# Sequence changes in a minibinder designed against adenylate kinase

The target was adenylate kinase from the Terrabacteria group.

Target sequence: MMHVILIGPQGSGKGTQSERIRSQLNLTSIATGELFRSAIKDGTELGKQIQLIYDRGELIPDHLTVALVEERIANLAREQERGSPLVGALYDGFPRTYGQADALDRLLADRGEAVTSVIAIDVPRETLMRRLAGRRVCAVCGRVYNVDFDPPTIDAVCDTCRGPVLQRADDTQEAVGKRLDLYELETAPLVERYAEEGILTRVDGDRVIDSVTDAIVAAIQERIPVVATRGR

Starting minibinder sequence: QPEITKEELYESFSKLAVIIVADEDDDDKLWQEIFGEFVNLFKAYGMDVETASKKFQKLVLKLKNGEISAKEMFELLL

Predicted starting complex, target first:
């Protein structure tokens, strides 16, 4: 099974690229936000534990995030045994720390597997700031816009439902700057780790969507080992 | 008249709050779905959608940073 990690800050286009790459390469998504949402909505044992901890006012322990990822990997393996054409997983938003990377490596090693490729999407900070500060959301239907490259037809009016289109409170310059600073602090050791392992490829994310997709696919395909499914 | 009780509103809101706090990614599509669920939830309670959205946007960063709890945010939204 192939395991590909996407690394990129908010505004890098990581989510857009994740969708495009998954479709093109027959990969399933392992995205922590979706895993939390599914566990909570489906009322799984992990979802119930997470909810109880949160209801007590406690921080959600990192090992529960890891447990969700492990559960998703096990489900993917069962889907493959049942004849699914999926060839692996694309990790989005996990790992975010070197401790989570350690946990993922142990998870995969217990299965005789390893991370195949890590793609870091590089975008200049000023471009990230512009992309996130330009984001707008319809207050009624939640449709997302960008004032610079995907604006509503009529300023501040939703094209779908005519509701007001507003900036998120966490998209102010100050809030975005703080999030990017934290991202850099948490992510730098992770990127260095994967570079030292020889599986990291950096991709210029400050290009048109199709060009970024092509670069990522090429980087992944260059690292598909001829014998990886038997020895990794 | 509200379509749901205050207790049902809080139960559903608390689930969204967990997802918001646990999701450190800023995927626009996931965020759009969470935001839409929030707005529809408070609309079902009879709150004006624009008011609910503005309050949510003012408080969501505080929730994510641990500055307020889900219960505190819920009371401020009402």
């Amino acid at each position: 099974m192939m395991h590909v990690i996407l690394i990129g800050p908010q505004g890098s286009g990581k989510g857009t690229q994740s969708e495009r790459i998954r479709s093109q390469l027959n990969l399933t998504s392992i995205a922590t936000g979706e895993l939390f949402r599914s566990a909570i909505k489906d009322g799984t044992e992990l979802g119930k534990q997470i909810q109880l901890i949160y209801d007590r006012g406690e921080l959600i322990p990192d090992h529960l995030t890891v447990a969700l990822v492990e559960e998703r990997i096990a489900n993917l393996a069962r889907e493959q045994e049942r004849g699914s054409p999926l060839v692996g997983a694309l990790y989005d938003g996990f790992p975010r720390t070197y401790g989570q990377a350690d946990a993922l490596d142990r998870l995969l090693a217990d299965r005789g597997e390893a991370v195949t490729s890590v793609i870091a999407i590089d975008v200049p900070r000023e471009t990230l700031m512009r992309r996130l500060a330009g984001r707008r959301v319809c207050a009624v239907c939640g449709r997302v816009y960008n004032v610079d490259f995907d604006p509503p037809t009529i300023d501040a009016v939703c094209d779908t439902c005519r509701g007001p289109v507003l900036q998120r409170a966490d998209d102010t310059q100050e809030a975005v700057g703080k999030r990017l600073d934290l991202y850099e602090l948490e992510t730098a050791p992770l990127v260095e780790r994967y570079a030292e392992e020889g599986i990291l490829t950096r991709v210029d994310g400050d290009r048109v969507i199709d060009s970024v997709t092509d670069a990522i696919v090429a980087a992944i395909q260059e690292r598909i080992p001829v014998v990886a499914t038997r020895g990794r | 008249q509200p379509e749901i009780t205050k207790e049902e509103l809080y139960e559903s809101f608390s689930k969204l709050a967990v997802i918001i706090v646990a999701d450190e990614d800023d995927d626009d599509k996931l965020w759009q779905e969470i935001f839409g669920e929030f707005v529809n939830l408070f609309k079902a309670y009879g709150m004006d959608v624009e008011t609910a959205s503005k309050k949510f946007q003012k408080l969501v960063l505080k929730l994510k940073n641990g500055e307020i709890s889900a219960k505190e945010m819920f009371e401020l939204l009402l």

All structures and effects described here came from computational prediction, and none was confirmed by experiment.

## 1. A17S, I19F, Q32S and E50W

The first variant, carrying A17S, I19F, Q32S and E50W, was expected to be a weaker binder than its parent sequence. The original side chains, spread over three binder helices, had rested against the target's Tyr54, Arg37, Gly142 to Val144, and Pro164, respectively. The variant could not be placed reliably, leaving the responsible edit unknown.

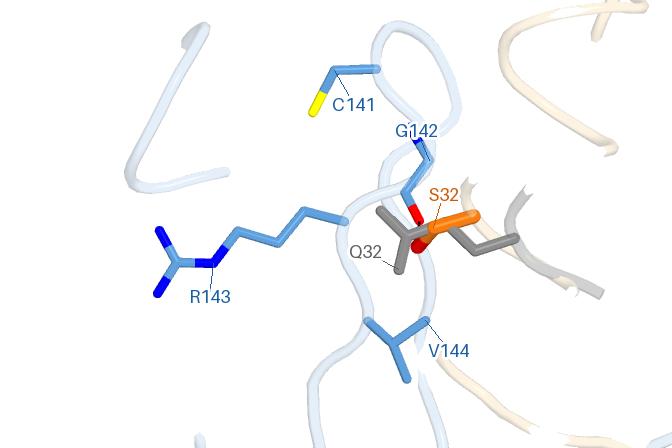
Q32S near target Cys141 to Val144, with the old side chain gray, the new one orange and target residues blue. Dashes in these pictures mark polar contacts in a single prediction; the text follows the consensus of the predictions, so the two can differ.

## 2. E37D and S69T

E37D with S69T left predicted affinity essentially unchanged, and neither was retained. In the binder's second helix, Glu37 had formed salt bridges with target Arg37 and Lys41, whereas the shorter aspartate reached only the arginine. Loop position 69 made no lasting target contact in either form.

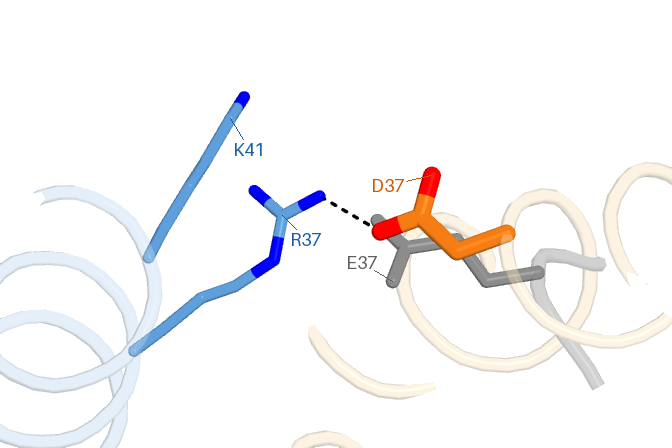
E37D beside target Arg37 and Lys41.

## 3. A17G and V21L

The calculation disfavored A17G with V21L. Both original residues lay in the binder's first helix, against target Tyr54. No dependable pose emerged, although glycine may have loosened the helix or leucine may have fitted the ring poorly.

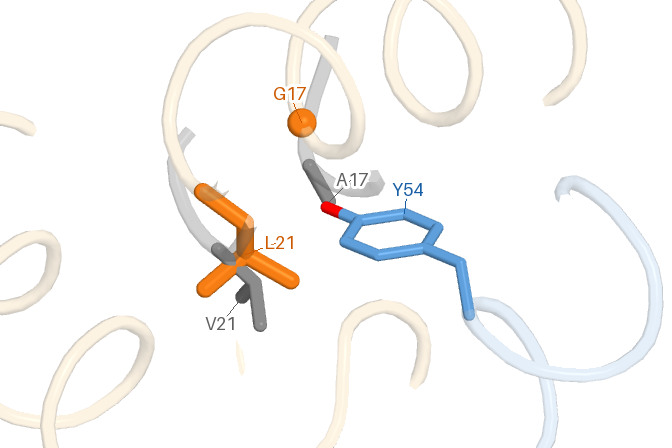
V21L and A17G beside target Tyr54.

## 4. I19Y, D26S and Q57W

With I19Y, D26S and Q57W, predicted affinity decreased sharply. The binder's loop residue Asp26 had paired with target Arg135 and Arg168, while Ile19 and Gln57 had contacted target Arg37 and Arg168, respectively. The variant's placement was uncertain, so the lost charge and the added aromatic bulk both remained possible causes.

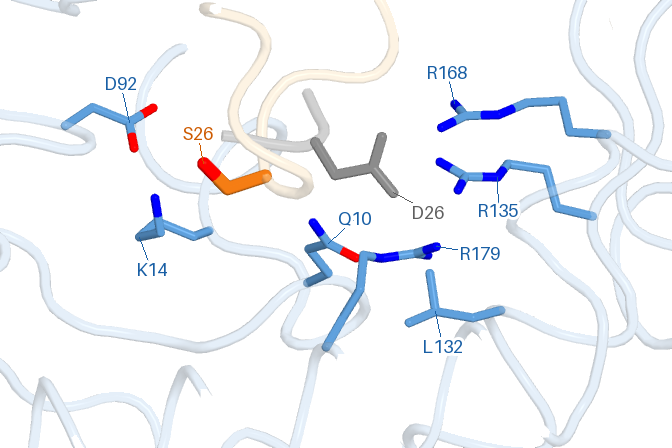
D26S near target Gln10, Arg135 and Arg168, with the variant laid onto the earlier design's pose.

## 5. Q32M, E37L and E50I

Q32M, E37L and E50I were together expected to hurt binding. They put hydrophobic groups where polar binder residues had met the target's Gly142 to Val144, Arg37 and Lys41, and Pro164. Leucine cannot form the salt bridges of binder Glu37, but without a reliable pose this explanation remained tentative.

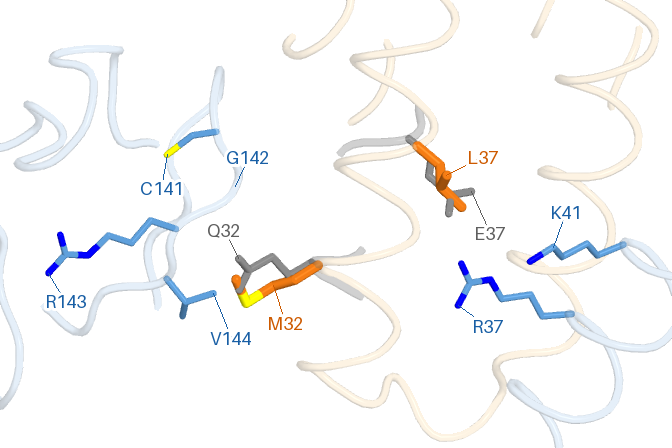
Q32M and E37L near target Arg37, Lys41 and Cys141 to Val144.

## 6. E24Q, E37D, V49P and Q57L

The calculation was indifferent to E24Q, E37D, V49P and Q57L, so the starting design remained the parent sequence. Binder Gln24 stayed against target Arg96, losing the glutamate's salt bridge but also its unfavorable proximity to target Glu186. Binder Asp37 again missed target Lys41. In the third helix, Pro49 lost touch with target Val140, and Leu57 contacted target Val137 and Ala139 instead of Arg168. Gains and losses may have canceled.

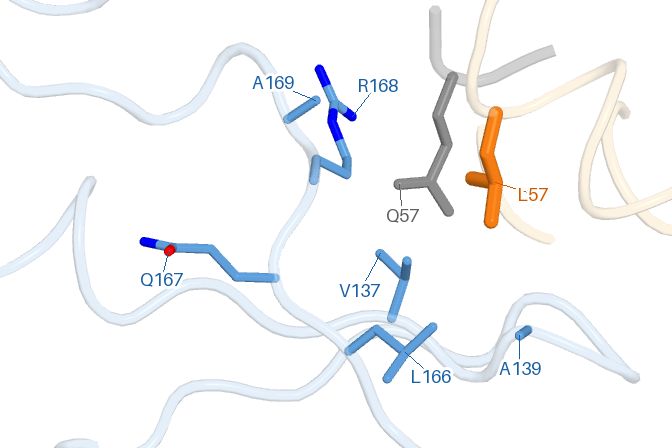
Q57L among target Val137, Ala139 and Leu166 to Ala169.

## 7. V21A, D25T and K58Y

A weaker binder was expected from V21A, D25T and K58Y. The binder's loop residue Asp25 had formed salt bridges with target Lys14 and Arg96 and a hydrogen bond to the Gly93 backbone. Binder Val21 had contacted target Tyr54, and Lys58 had only grazed target Ala169. Removing the charge at position 25 was a plausible cause, though the variant gave no trustworthy pose.

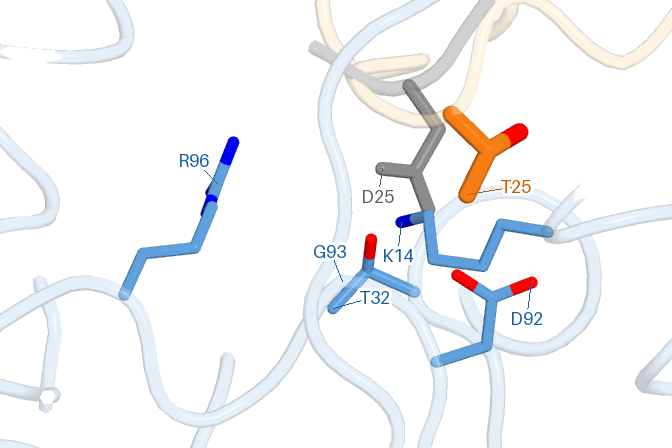
D25T near target Lys14, Asp92, Gly93 and Arg96.

## 8. V18L, G36Q, V60I and L61D

Predicted affinity increased with V18L, G36Q, V60I and L61D, and this variant became the parent sequence. In the binder's first helix, Leu18 kept the valine's contacts with target Ile40 and Tyr54 and also reached Ile50, Gln51 and Ile60. Binder Gln36 brushed target Cys141, binder Ile60 brushed target Arg168 and Asp170, and Asp61 stayed against target Asp170 as the leucine had. Better filling of a largely hydrophobic pocket by Leu18 was the most apparent explanation, but that edit was not tested alone.

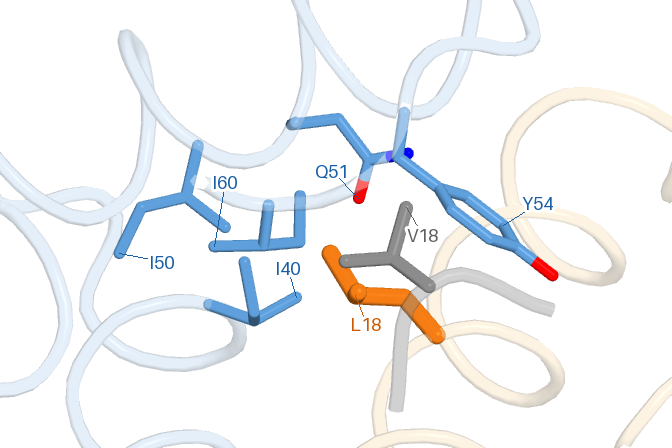
V18L among target Ile40, Ile50, Gln51, Tyr54 and Ile60.

## 9. E11K, A22V, E24K and I60V

E11K, A22V, E24K and I60V made little difference to predicted affinity and were not kept. Binder position 11 remained clear of the target, Val22 met target Phe36 as alanine had, and Val60 gave up only marginal contacts. Binder Lys24 still lay against target Arg96, and the apparent tolerance of this charge reversal suggested that the former salt bridge was dispensable.

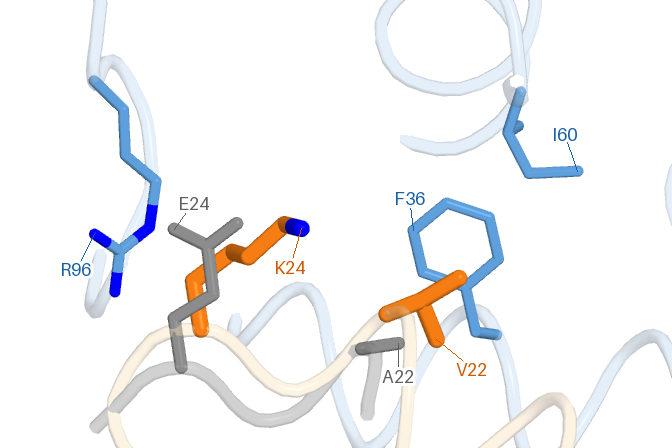
A22V and E24K near target Phe36, Ile60 and Arg96.

## 10. E24Q, N40K and K58E

The combination of E24Q, N40K and K58E was strongly disfavored by the calculation. Binder Gln24 touched target Arg96 without a salt bridge, position 40 had no steady contact before or after, and position 58 lost a faint contact with target Ala169. Elsewhere, binder Asp26 lost a hydrogen bond to target Gln10, and Leu30 left target Gly33 and Arg37. The edited residues' own contacts did not explain so large an effect, particularly as variant 6 had tolerated E24Q.

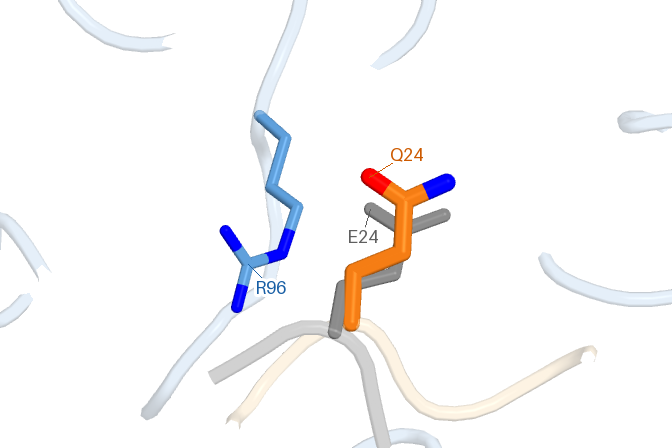
E24Q beside target Arg96.

## 11. I19T, E24Y, D25S and L30M

I19T, E24Y, D25S and L30M were expected to hurt binding severely. Binder Thr19 kept contact with target Arg37 but lost Ile40, and Met30 no longer rested on target Gly33 and Arg37. Binder Tyr24 lay against target Gly93 and exchanged the salt bridge to Arg96 for a hydrogen bond, while Ser25 gave up the ionic pairing with target Lys14 and Arg96. Leaving these basic residues without an acidic partner at either position was probably costly, though the lost packing may also have mattered.

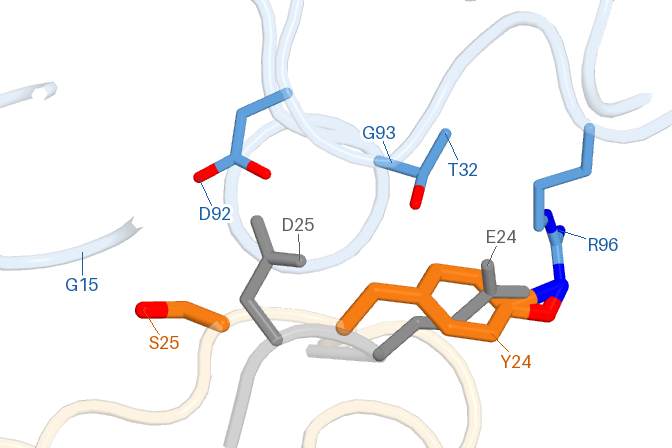
D25S and E24Y near target Gly15, Asp92, Gly93 and Arg96, with the old binder laid onto the new pose.

## 12. E24Q and Q57F

The variant with E24Q and Q57F was expected to be a much stronger binder and became the parent sequence. Binder Phe57 retained the glutamine's contacts with target Val137 and Arg168 and its backbone hydrogen bond to Ala169, while extending to Cys138, Ala139 and Leu166. Binder Gln24 lost the salt bridge and only skimmed target Arg96. A flat ring suits nonpolar surface bordered by an arginine, and E24Q had accompanied no improvement earlier, so Phe57 was the likelier source of the gain.

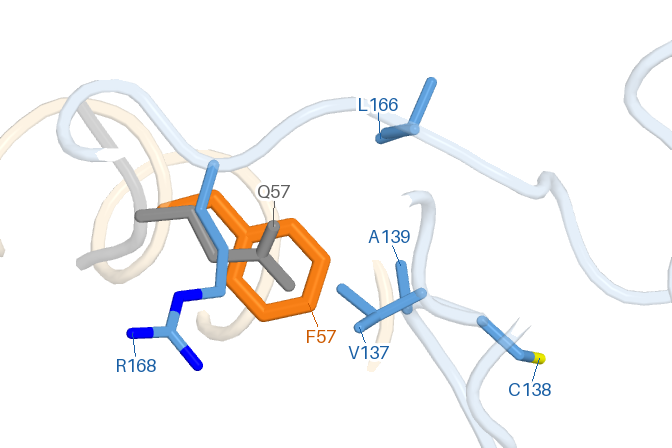
Q57F among target Val137, Cys138, Ala139, Leu166 and Arg168.

## 13. I34T, E37D and S69T

No clear change in predicted affinity followed I34T, E37D and S69T, and the parent sequence stood. In the binder's second helix, Thr34 replaced a glancing contact with a hydrogen bond to target Arg37. Binder Asp37 paired with target Arg37 and Lys41, whereas this parent's glutamate reached only the arginine. Thr69, like the serine, made no steady contact. The added polar interactions thus brought no evident net benefit here.

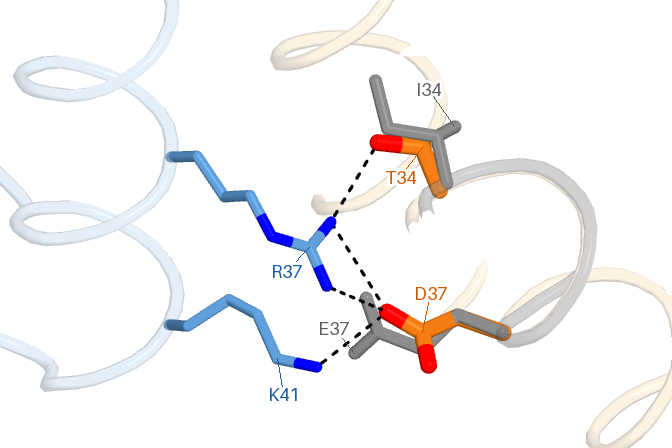
E37D and I34T beside target Arg37 and Lys41.

## 14. V21F and Q24E

V21F with Q24E was neither favored nor disfavored by the calculation, and was set aside. Binder Phe21 made poorer contact with target Tyr54 than valine had, while Glu24 restored the salt bridge to target Arg96. Unless these effects offset each other, position 24 mattered little, supporting the inference that Phe57 drove the gain in variant 12.

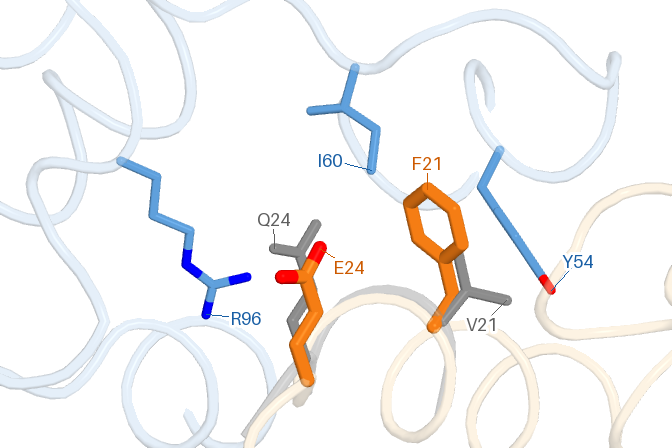
Q24E and V21F near target Tyr54, Ile60 and Arg96.

## 15. V39L and D61H

Predicted affinity decreased steeply with V39L and D61H. Binder Leu39 made fuller contact with target Val140, but His61 kept only target Asp170 of the aspartate's partners, losing Ala169. Nearby, binder Phe57 lost target Cys138 and binder Ile60 lost target Arg168. Either larger side chain might have disturbed the seating of the third helix.

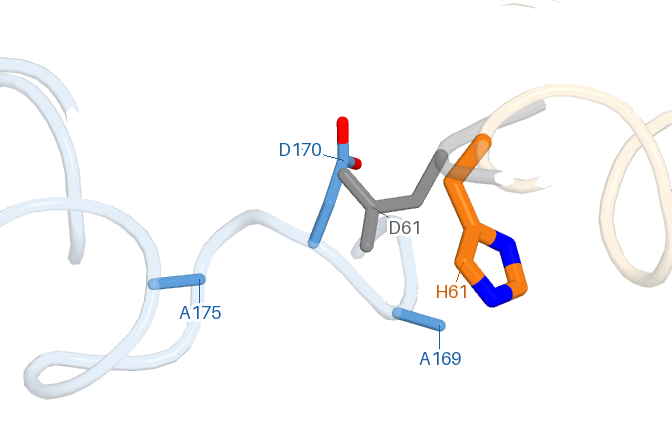
D61H beside target Ala169, Asp170 and Ala175.

## 16. L16V, I34T and E37D

The calculation favored L16V, I34T and E37D, and all were retained. As in variant 13, binder Thr34 gained a hydrogen bond to target Arg37, and Asp37 added a salt bridge to target Lys41. That neutral variant differed only in carrying S69T instead of L16V. Neither position steadily touched the target, so contacts did not explain the difference, although an indirect effect of Val16 on the first helix was possible.

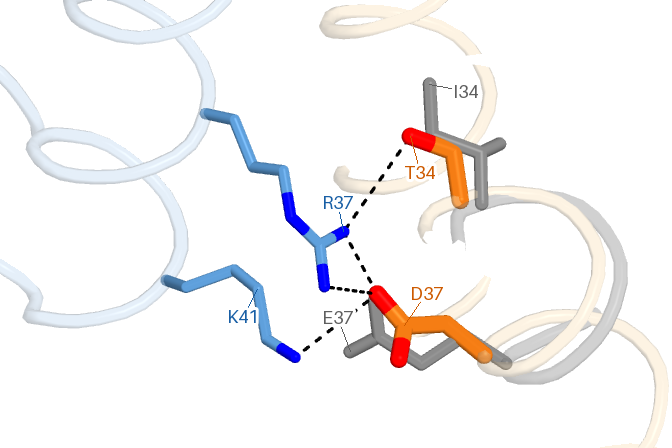
E37D and I34T next to target Arg37 and Lys41.

## The resulting design

Variant 16 was the best design overall, with a confidently modelled interface, and was expected to be a far stronger binder than the starting sequence. It carried L16V, V18L, E24Q, I34T, G36Q, E37D, Q57F, V60I and L61D.

Final sequence: QPEITKEELYESFSKVALIIVADQDDDDKLWQETFQDFVNLFKAYGMDVETASKKFFKLIDKLKNGEISAKEMFELLL

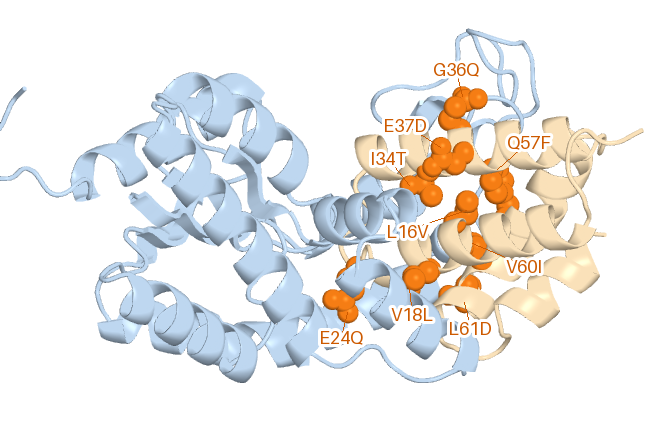
The final complex, with the target pale blue, the binder pale orange and side chains differing from the start as orange spheres.

The predictions favored hydrophobic anchors on either side of an acidic loop, although every edit was assessed in combination with others. Binder position 18 suited leucine, in the pocket formed by target Ile40, Ile50, Tyr54 and Ile60. Position 57 suited phenylalanine, against target Val137 to Ala139, Leu166 and Arg168. Between them, the predictions favored keeping binder Asp25 opposite target Lys14 and Arg96, and Asp26 opposite target Arg135 and Arg168. Binder Thr34 and Asp37 complemented target Arg37 and Lys41, with less certain benefit, while position 24 accepted acidic, neutral or basic residues.

The combinations to avoid, according to the calculations, were those that neutralized binder Asp25 or Asp26, replaced Ala17 or Ile19, put hydrophobic residues in place of Glu37 or Glu50, or enlarged positions 39 and 61 together.